A binder for this site on the molybdopterin synthase catalytic subunit of Alphaproteobacteria had to satisfy two kinds of chemistry at once. The target presented aromatic and aliphatic side chains, which favor burial, among charged groups and exposed backbone, which need polar partners once water is displaced. All structures and binding effects described here were computed, and experiments might give different results.

The target sequence was: MAVSVKVQTERFDAGALLDALTGRDSSCGAVASFTGQVRGGDDLVALELEHYPGVTEQALGRIADEAVRRWSLGEAVIIHRVGRMAVGEPIVFVGASAPHRRAALEATSFMIDILKTQAPFWKREHTSSGSHWVEPRPGDDEAASAWLAGEKESTA

The starting binder was: SFVEKIFREARRLAREAKTHRELKRGLLELKEALIREGFSPREVREIRQALMEEIWALYEALR

Predicted starting complex, target first:
């Protein structure tokens, strides 16, 4: 399968994941990746993610499958953490191999933008003064919409 | 029953929500309603798992 998706509480090794993508397909001249991590500030102590086993993996799988189809990727990888993560800890790894650099970079950006709004994660921030659920930013919705609109135009 | 009411509300939410963000917010509110009604943490997890398996797919199918 060209798609690899995993949802886990355990820390992942982004360097190892990137190495595993590199050199696997001689027809792919590009590999791109993104690692999201818990950003500090505003007294943040930890980020916590809830999700629904099975449902989450299926949603991420559909996102990765679409990326493979749209950009003719060699492979697409999404490794996403759930549970409690301290400031500085990695949250998500997304990687893509493709024939050329633009496809690898665009597909990686697409997968991140779409999963931020269309995967069933609920984020809670834990601060020194308490906890609260985090609303997605309006810009996240706009980024996701731009990818879907661009797909329609690109096939004209 | 109360659980039947929750599923009915969730189906309405899936049909009416305009974005995944609205869907997520509404589903969180339904979780909190289960807690207020007195369901145990285990019962809430089990009910929400079944709810999500149906409702998330329904929302996406309607879009």
């Amino acid at each position: 399968m060209a798609v690899s998706v995993k949802v886990q509480t355990e820390r992942f090794d982004a360097g190892a994941l990137l190495d595993a993508l590199t050199g696997r397909d001689s027809s792919c001249g590009a590999v791109a990746s993104f690692t999201g991590q818990v950003r500090g500030g505003d007294d943040l102590v930890a980020l916590e993610l809830e999700h629904y086993p099975g449902v989450t993996e299926q949603a991420l799988g559909r996102i990765a499958d679409e990326a493979v189809r749209r950009w003719s990727l060699g492979e697409a990888v999404i490794i996403h953490r759930v549970g409690r993560m301290a400031v500085g800890e990695p949250i998500v790894f997304v990687g893509a191999s493709a024939p050329h650099r633009r496809a690898a970079l665009e597909a990686t950006s697409f997968m991140i933008d779409i999963l931020k709004t269309q995967a069933p994660f609920w984020k809670r921030e834990h601060t020194s003064s308490g906890s609260h659920w985090v609303e997605p930013r309006p810009g996240d919705d706009e980024a996701a919409s731009a990818w879907l609109a661009g797909e329609k135009e690109s096939t004209a | 029953s109360f659980v039947e009411k929750i599923f009915r509300e969730a189906r309405r939410l899936a049909r009416e929500a305009k974005t995944h963000r609205e869907l997520k917010r509404g589903l969180l509110e339904l979780k909190e309603a289960l807690i207020r009604e007195g369901f145990s943490p285990r019962e809430v997890r089990e009910i929400r798992q079944a709810l999500m398996e149906e409702i998330w797919a329904l929302y996406e199918a309607l879009r």

The binder met the target through its second helix (including positions 20 to 32) and third helix (including 48 to 60). Every change was made in the binder, and each mutant was compared with the parent sequence, meaning the best design up to that point.

## Mutant 1: K31L and Q49G

Binder K31 formed a salt bridge with target E50, and Q49 hydrogen-bonded to the backbone of target P53. Replacing both gave a large predicted loss, with no reliable binding geometry. Neither new side chain can make these polar bonds, and glycine may also have loosened the helix.

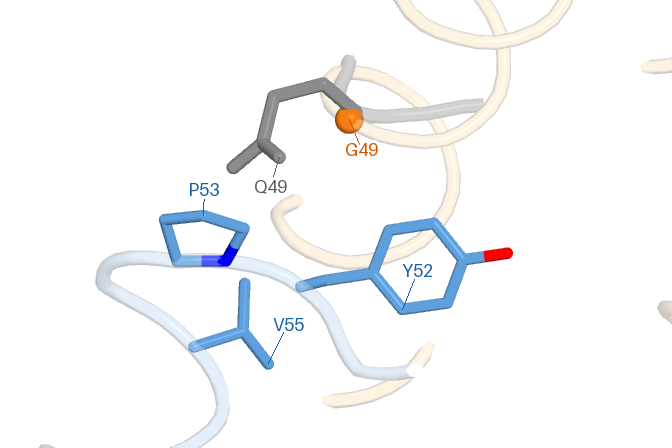
Q49G overlaid on the parent's pose near target Y52, P53 and V55, with the old side chain gray, the new one orange and target residues blue. These views use one predicted model apiece and draw its polar contacts as dashes; the text goes by what most predictions agree on, which may be fewer bonds.

## Mutant 2: H20S, K24R and Q49I

H20 lay against target T117 and Q118, while Q49 bonded to target P53. K24 hydrogen-bonded to the target backbone at T117 and A119, and both packed against and made a backbone bond with W122. A large loss was predicted, and the binder could not be placed with confidence. Arginine's broad guanidinium may fit poorly where lysine's compact tip did, although any of the changes could have been responsible.

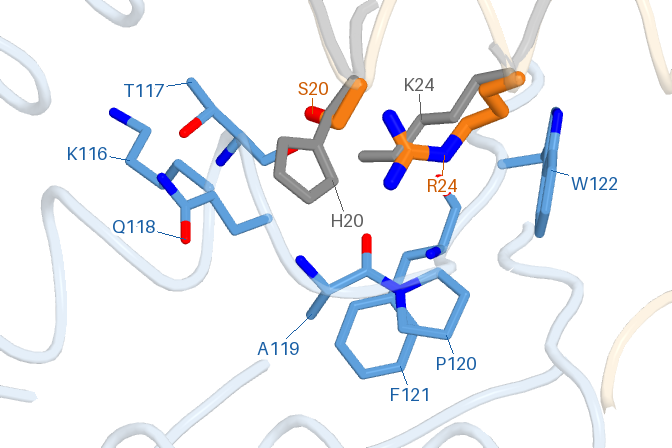
K24R and H20S overlaid near target T117, Q118, A119 and W122.

## Mutant 3: L27P, K31H and E60K

L27 rested on target W122, and K31 and E60 paired with target E50 and R62, respectively. The predicted loss was large, leaving no credible complex. Proline could have distorted the helix, histidine is short and mostly neutral, and lysine would face a like charge.

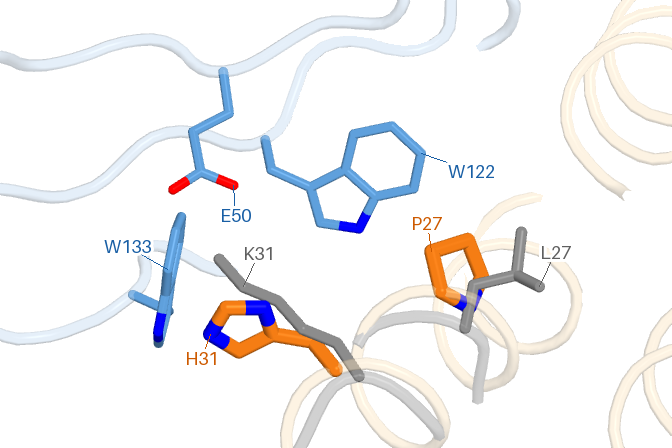
K31H and L27P overlaid near target E50, W122 and W133.

## Mutant 4: E32K

E32 only grazed target W133. Reversing its charge produced a large predicted loss and left the binding mode uncertain. So marginal a contact did not explain the result.

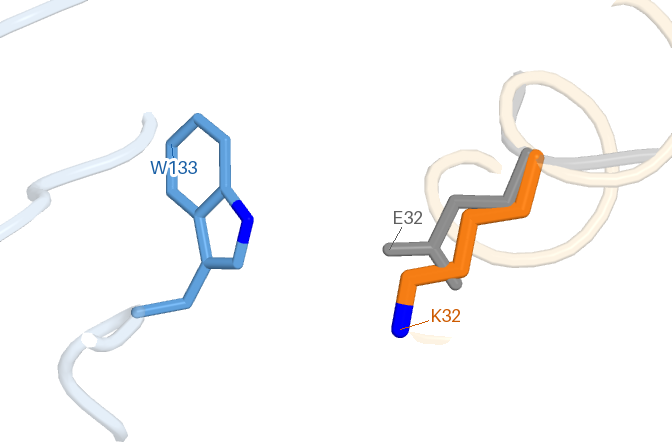
E32K overlaid beside target W133.

## Mutant 5: K24R and R25N

K24 engaged the target backbone and W122, and R25 formed a salt bridge with target E135. This pair led to a large predicted loss, without a dependable placement. Asparagine lacks the reach and charge for that bridge, but its effect could not be separated from that of K24R.

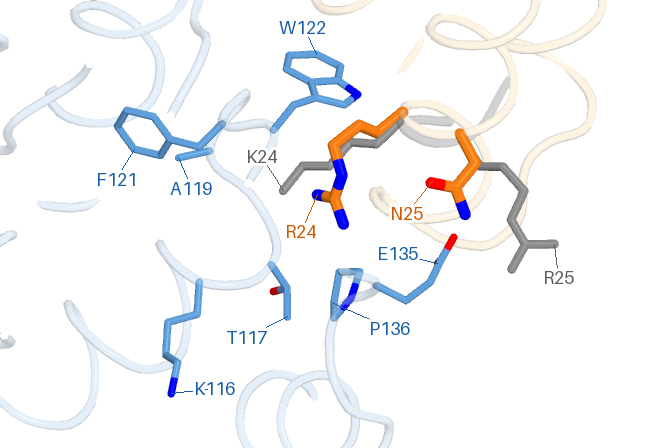
K24R and R25N overlaid near target T117, A119, W122 and E135.

## Mutant 6: K24R, Q49N and E53Q

Binder K24 and Q49 both bonded to target backbone, whereas E53 just brushed target V55. Conservative as the changes were, the model predicted a large loss and found no convincing arrangement. Backbone hydrogen bonds may have demanded a precise side-chain length.

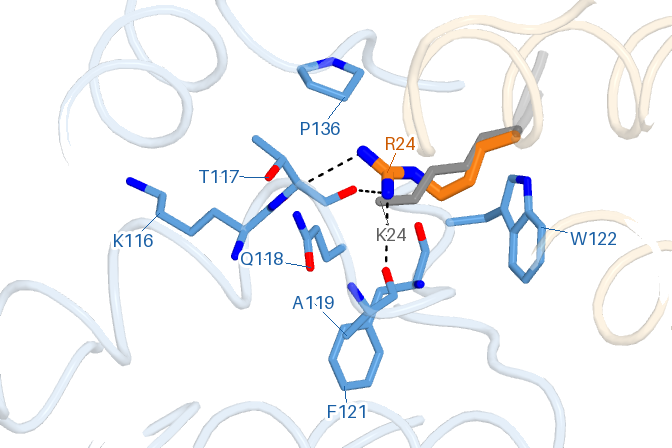
K24R near target T117, A119 and W122.

## Mutant 7: L28K

L28 packed against target W122 and W133. Lysine here brought a large predicted loss, and the complex was no longer well defined. In this parent sequence, branched leucine probably covered the indole rings better than a flexible, charged chain could.

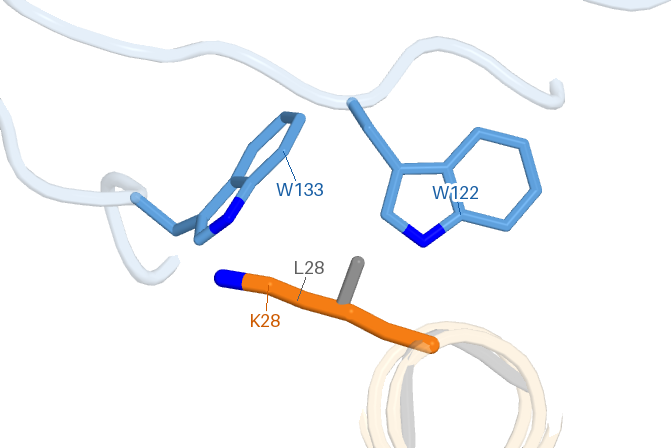
L28K overlaid beside target W122 and W133.

## Mutant 8: R48E, Q49L and W56Y

R48 paired with target E50 and both hydrogen-bonded to and lay against target Y52. Q49 bonded to target P53, and W56 covered target V55, A119 and P120. The outcome was a large predicted loss with no trustworthy pose. Repulsion between the new glutamate and target E50, a missing backbone bond and a smaller ring were all plausible causes.

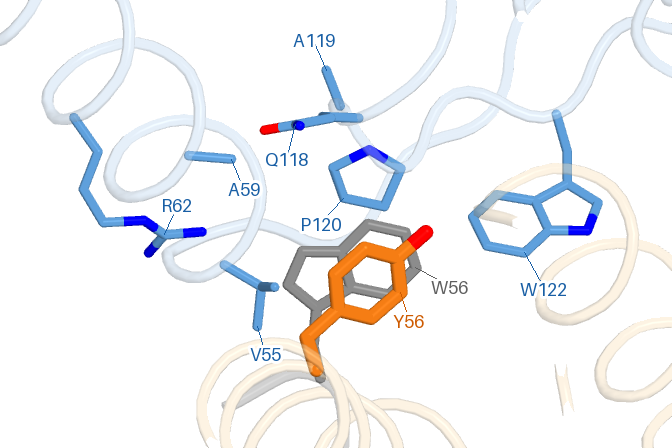
W56Y near target V55, A119 and P120.

## Mutant 9: L27F and M52F

L27 touched target W122, and binder M52 sat among target Y52, V55 and W122. With phenylalanine at both positions, a large loss was predicted and docking became unreliable. The rigid rings may have crowded a surface already lined with aromatic groups.

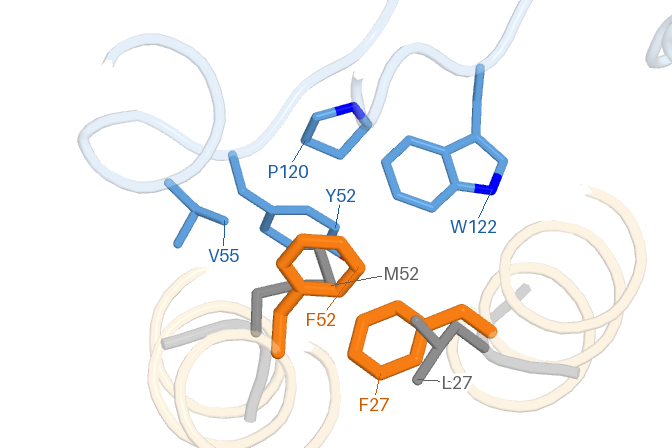
M52F and L27F near target Y52, V55 and W122.

## Mutant 10: R21K

R21 lay on target P136 and formed a salt bridge with target D141. Although the charge was retained, the predicted loss was large and no clear binding mode emerged. This loop apparently needed arginine's longer reach or its flat, multiply donating head.

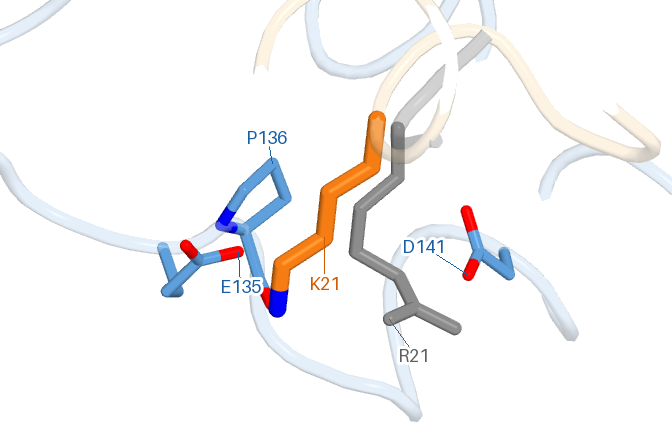
R21K overlaid near target E135, P136 and D141.

## Mutant 11: H20R and R25G

H20 contacted target T117 and Q118, and R25 paired with target E135. These changes also came with a large predicted loss and an unresolved interface. Glycine cannot form the salt bridge and favors helices poorly, though the longer residue at position 20 may have contributed.

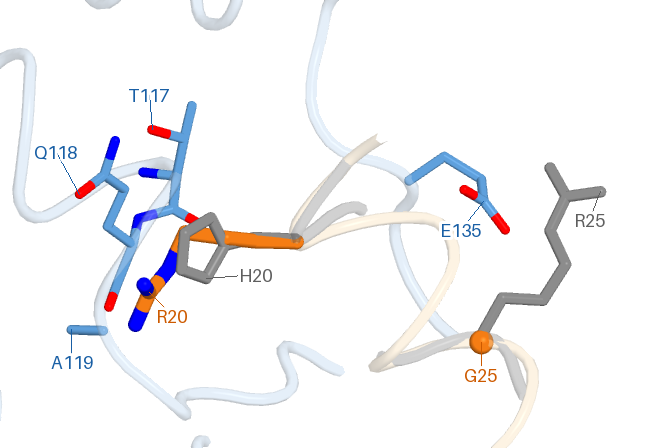
H20R and R25G overlaid near target T117, Q118 and E135.

## Mutant 12: K24R, Q49K and M52V

K24 and Q49 supplied bonds to the target backbone, and binder M52 contacted target Y52, V55 and W122. A large predicted loss followed, with the binder's position in doubt. Every mutant carrying K24R had fared badly, which cast suspicion on it, although it was never tested alone.

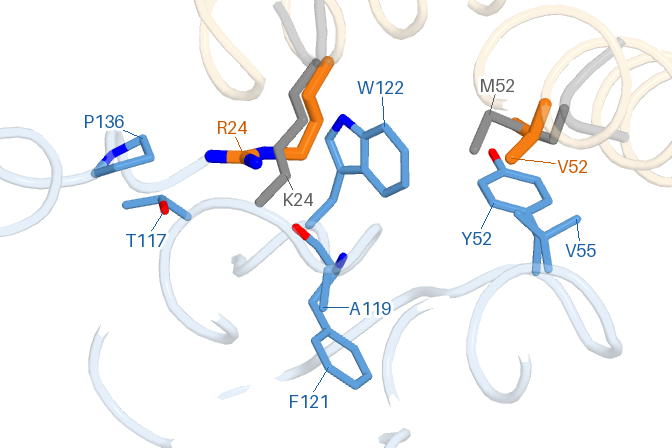
K24R and M52V overlaid near target Y52, V55, T117, A119 and W122.

## Mutant 13: E53H

Binder E53 made only glancing contact with target V55. Histidine gave a predicted loss of moderate size. It grazed V55 in the same way, so the contacts offered no explanation.

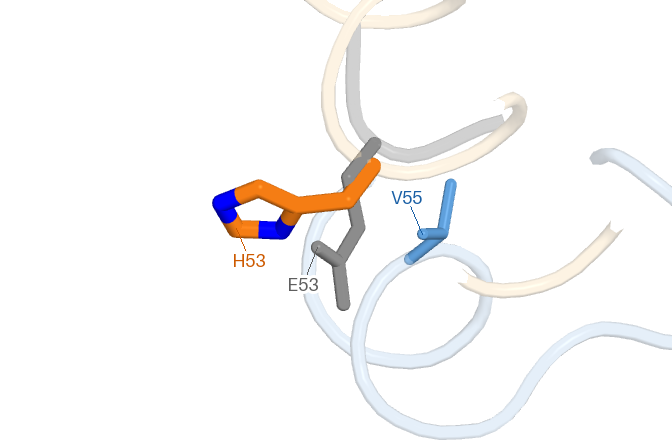
E53H beside target V55.

## Mutant 14: L28A, M52D and W56M

These binder residues supplied much of the nonpolar interface: L28 on target W122 and W133, M52 on Y52, V55 and W122, and W56 on V55, A119 and P120. The mutant showed a large predicted loss and no settled orientation. Reduced hydrophobic coverage and the cost of burying aspartate were likely contributors.

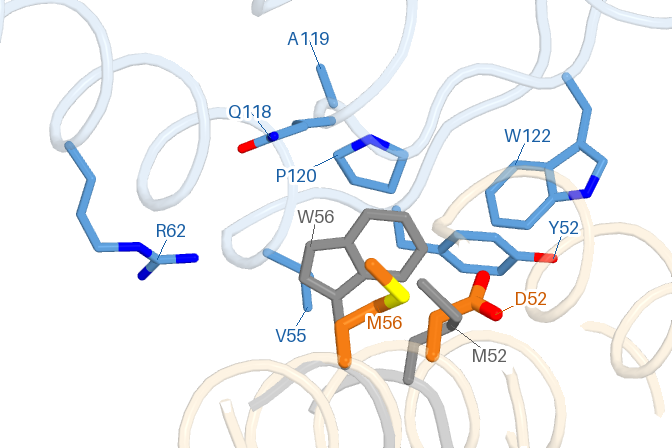
W56M and M52D overlaid near target Y52, V55, P120 and W122.

## Mutant 15: R25K and L27V

R25 bridged to target E135, and L27 leaned on target W122. Shortening both resulted in a large predicted loss, with no confidently modelled complex. Either side chain may have fallen short of its partner.

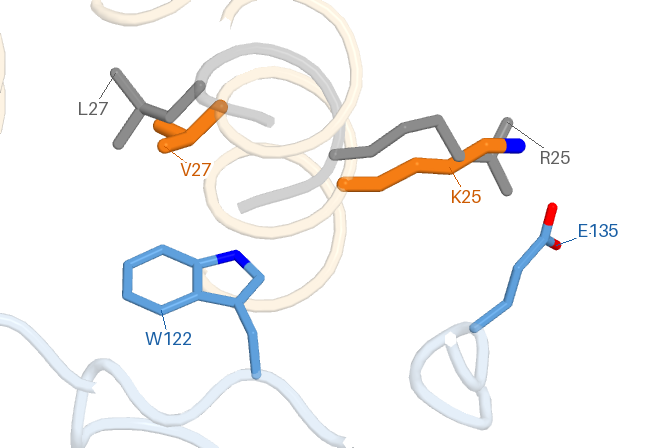
L27V and R25K near target W122 and E135.

## Mutant 16: M52V

Binder M52 packed among target Y52, V55 and W122. Valine alone yielded a large predicted gain, and this mutant became the parent sequence. V52 kept the same partners, while binder W56 now also reached target W122. The compact side chain probably let the surrounding rings settle closer together. The loss in mutant 12 therefore seemed to stem from its other changes.

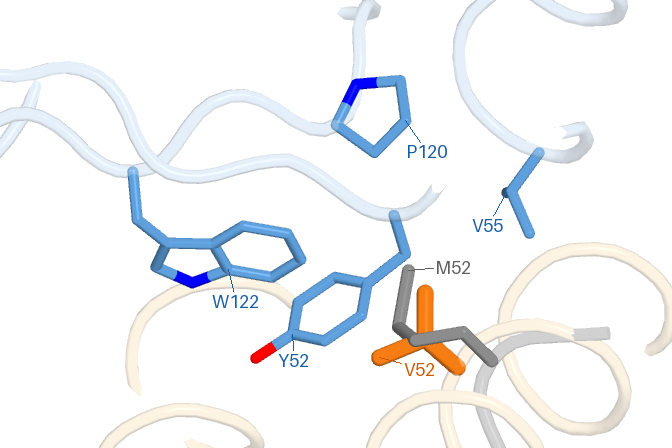
M52V near target Y52, V55, P120 and W122.

## Mutant 17: L28K and R48M

L28 lay across target W122 and W133, and R48 engaged target E50 and Y52. The pair gave a clear predicted gain and was carried forward. K28 still contacted both tryptophans, presumably through its methylene groups. M48 kept the packing on target Y52 without arginine's salt bridge or hydrogen bond, and binder V52 lost contact with W122.

Since L28K alone had been harmful earlier, methionine may have supplied the benefit by burying more cheaply against the tyrosine. The parent sequence had also changed, however, so this remained an inference.

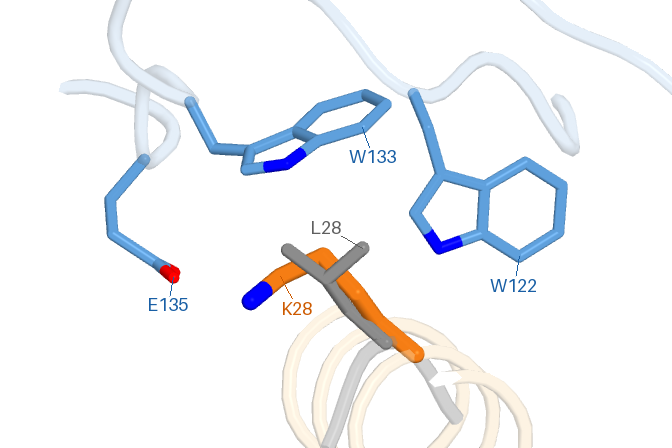
L28K near target W122, W133 and E135.

## Mutant 18: L27I, K28L and A57P

L27 touched target W122, K28 touched W122 and W133, and A57 had no persistent target contact. A clear gain was predicted, making this the parent sequence. I27 and the restored L28 kept those partners, and P57 remained out of steady contact. Binder R21 gained a salt bridge with target E135 and hydrogen bonds to the backbone of P136 and R137. Repacking against the tryptophans may have positioned R21 better, but no single change could be credited.

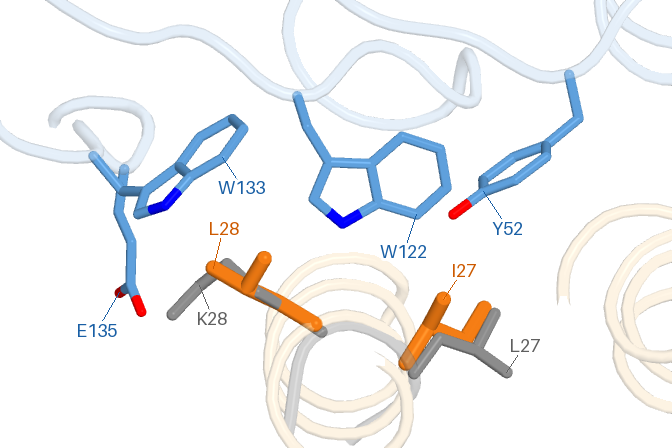
K28L and L27I near target Y52, W122, W133 and E135.

## Mutant 19: K31M

K31 formed the binder's remaining salt bridge with target E50. Methionine caused a large predicted loss, and the parent sequence was retained. M31 packed against target W133 instead, while binder R21 lost its backbone bonds to P136 and R137 and L28 lost contact with W122. The charge pair probably held the second helix in register, consistent with the losses in mutants containing K31L or K31H.

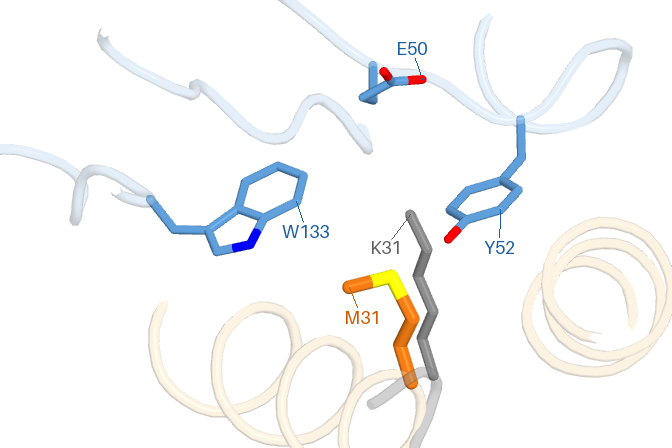
K31M near target E50, Y52 and W133.

## The resulting design

Mutant 18 was the best overall. It differed from the start by L27I, R48M, M52V and A57P, and showed a large predicted gain with a confidently modelled interface.

Its sequence was: SFVEKIFREARRLAREAKTHRELKRGILELKEALIREGFSPREVREIMQALVEEIWPLYEALR

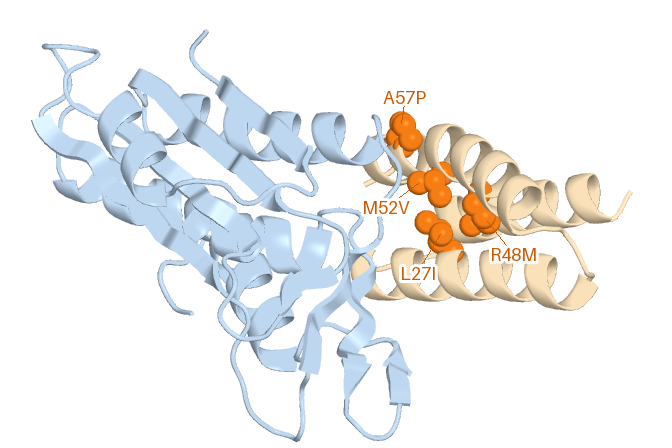
The final complex, with the target pale blue, the binder pale orange and side chains differing from the start as orange spheres.

## What the predictions favored

The predictions favored a closely fitted nonpolar center on target Y52, V55, W122 and W133. This called for compact valine at binder position 52 and leucine at 28, accompanied in the best design by isoleucine at 27, methionine at 48 and tryptophan at 56. The proline at 57 was never tested alone and offered no general lesson.

Around that center, the strongest evidence supported binder R21, facing target E135 through D141, and binder K31, opposite target E50. The best design also retained K24 and Q49 for backbone bonds, R25 and E60 for target E135 and R62, and H20 against target Q118, although these were only changed in combinations.

The predictions argued against lysine at binder position 21 or a neutral residue at 31 and, less directly, against arginine at 24, added aromatic bulk at 27 and 52, or an acid at 48 or 52. Even the peripheral glutamates at 32 and 53 were better kept, so a faint contact did not mean that a position was free to vary.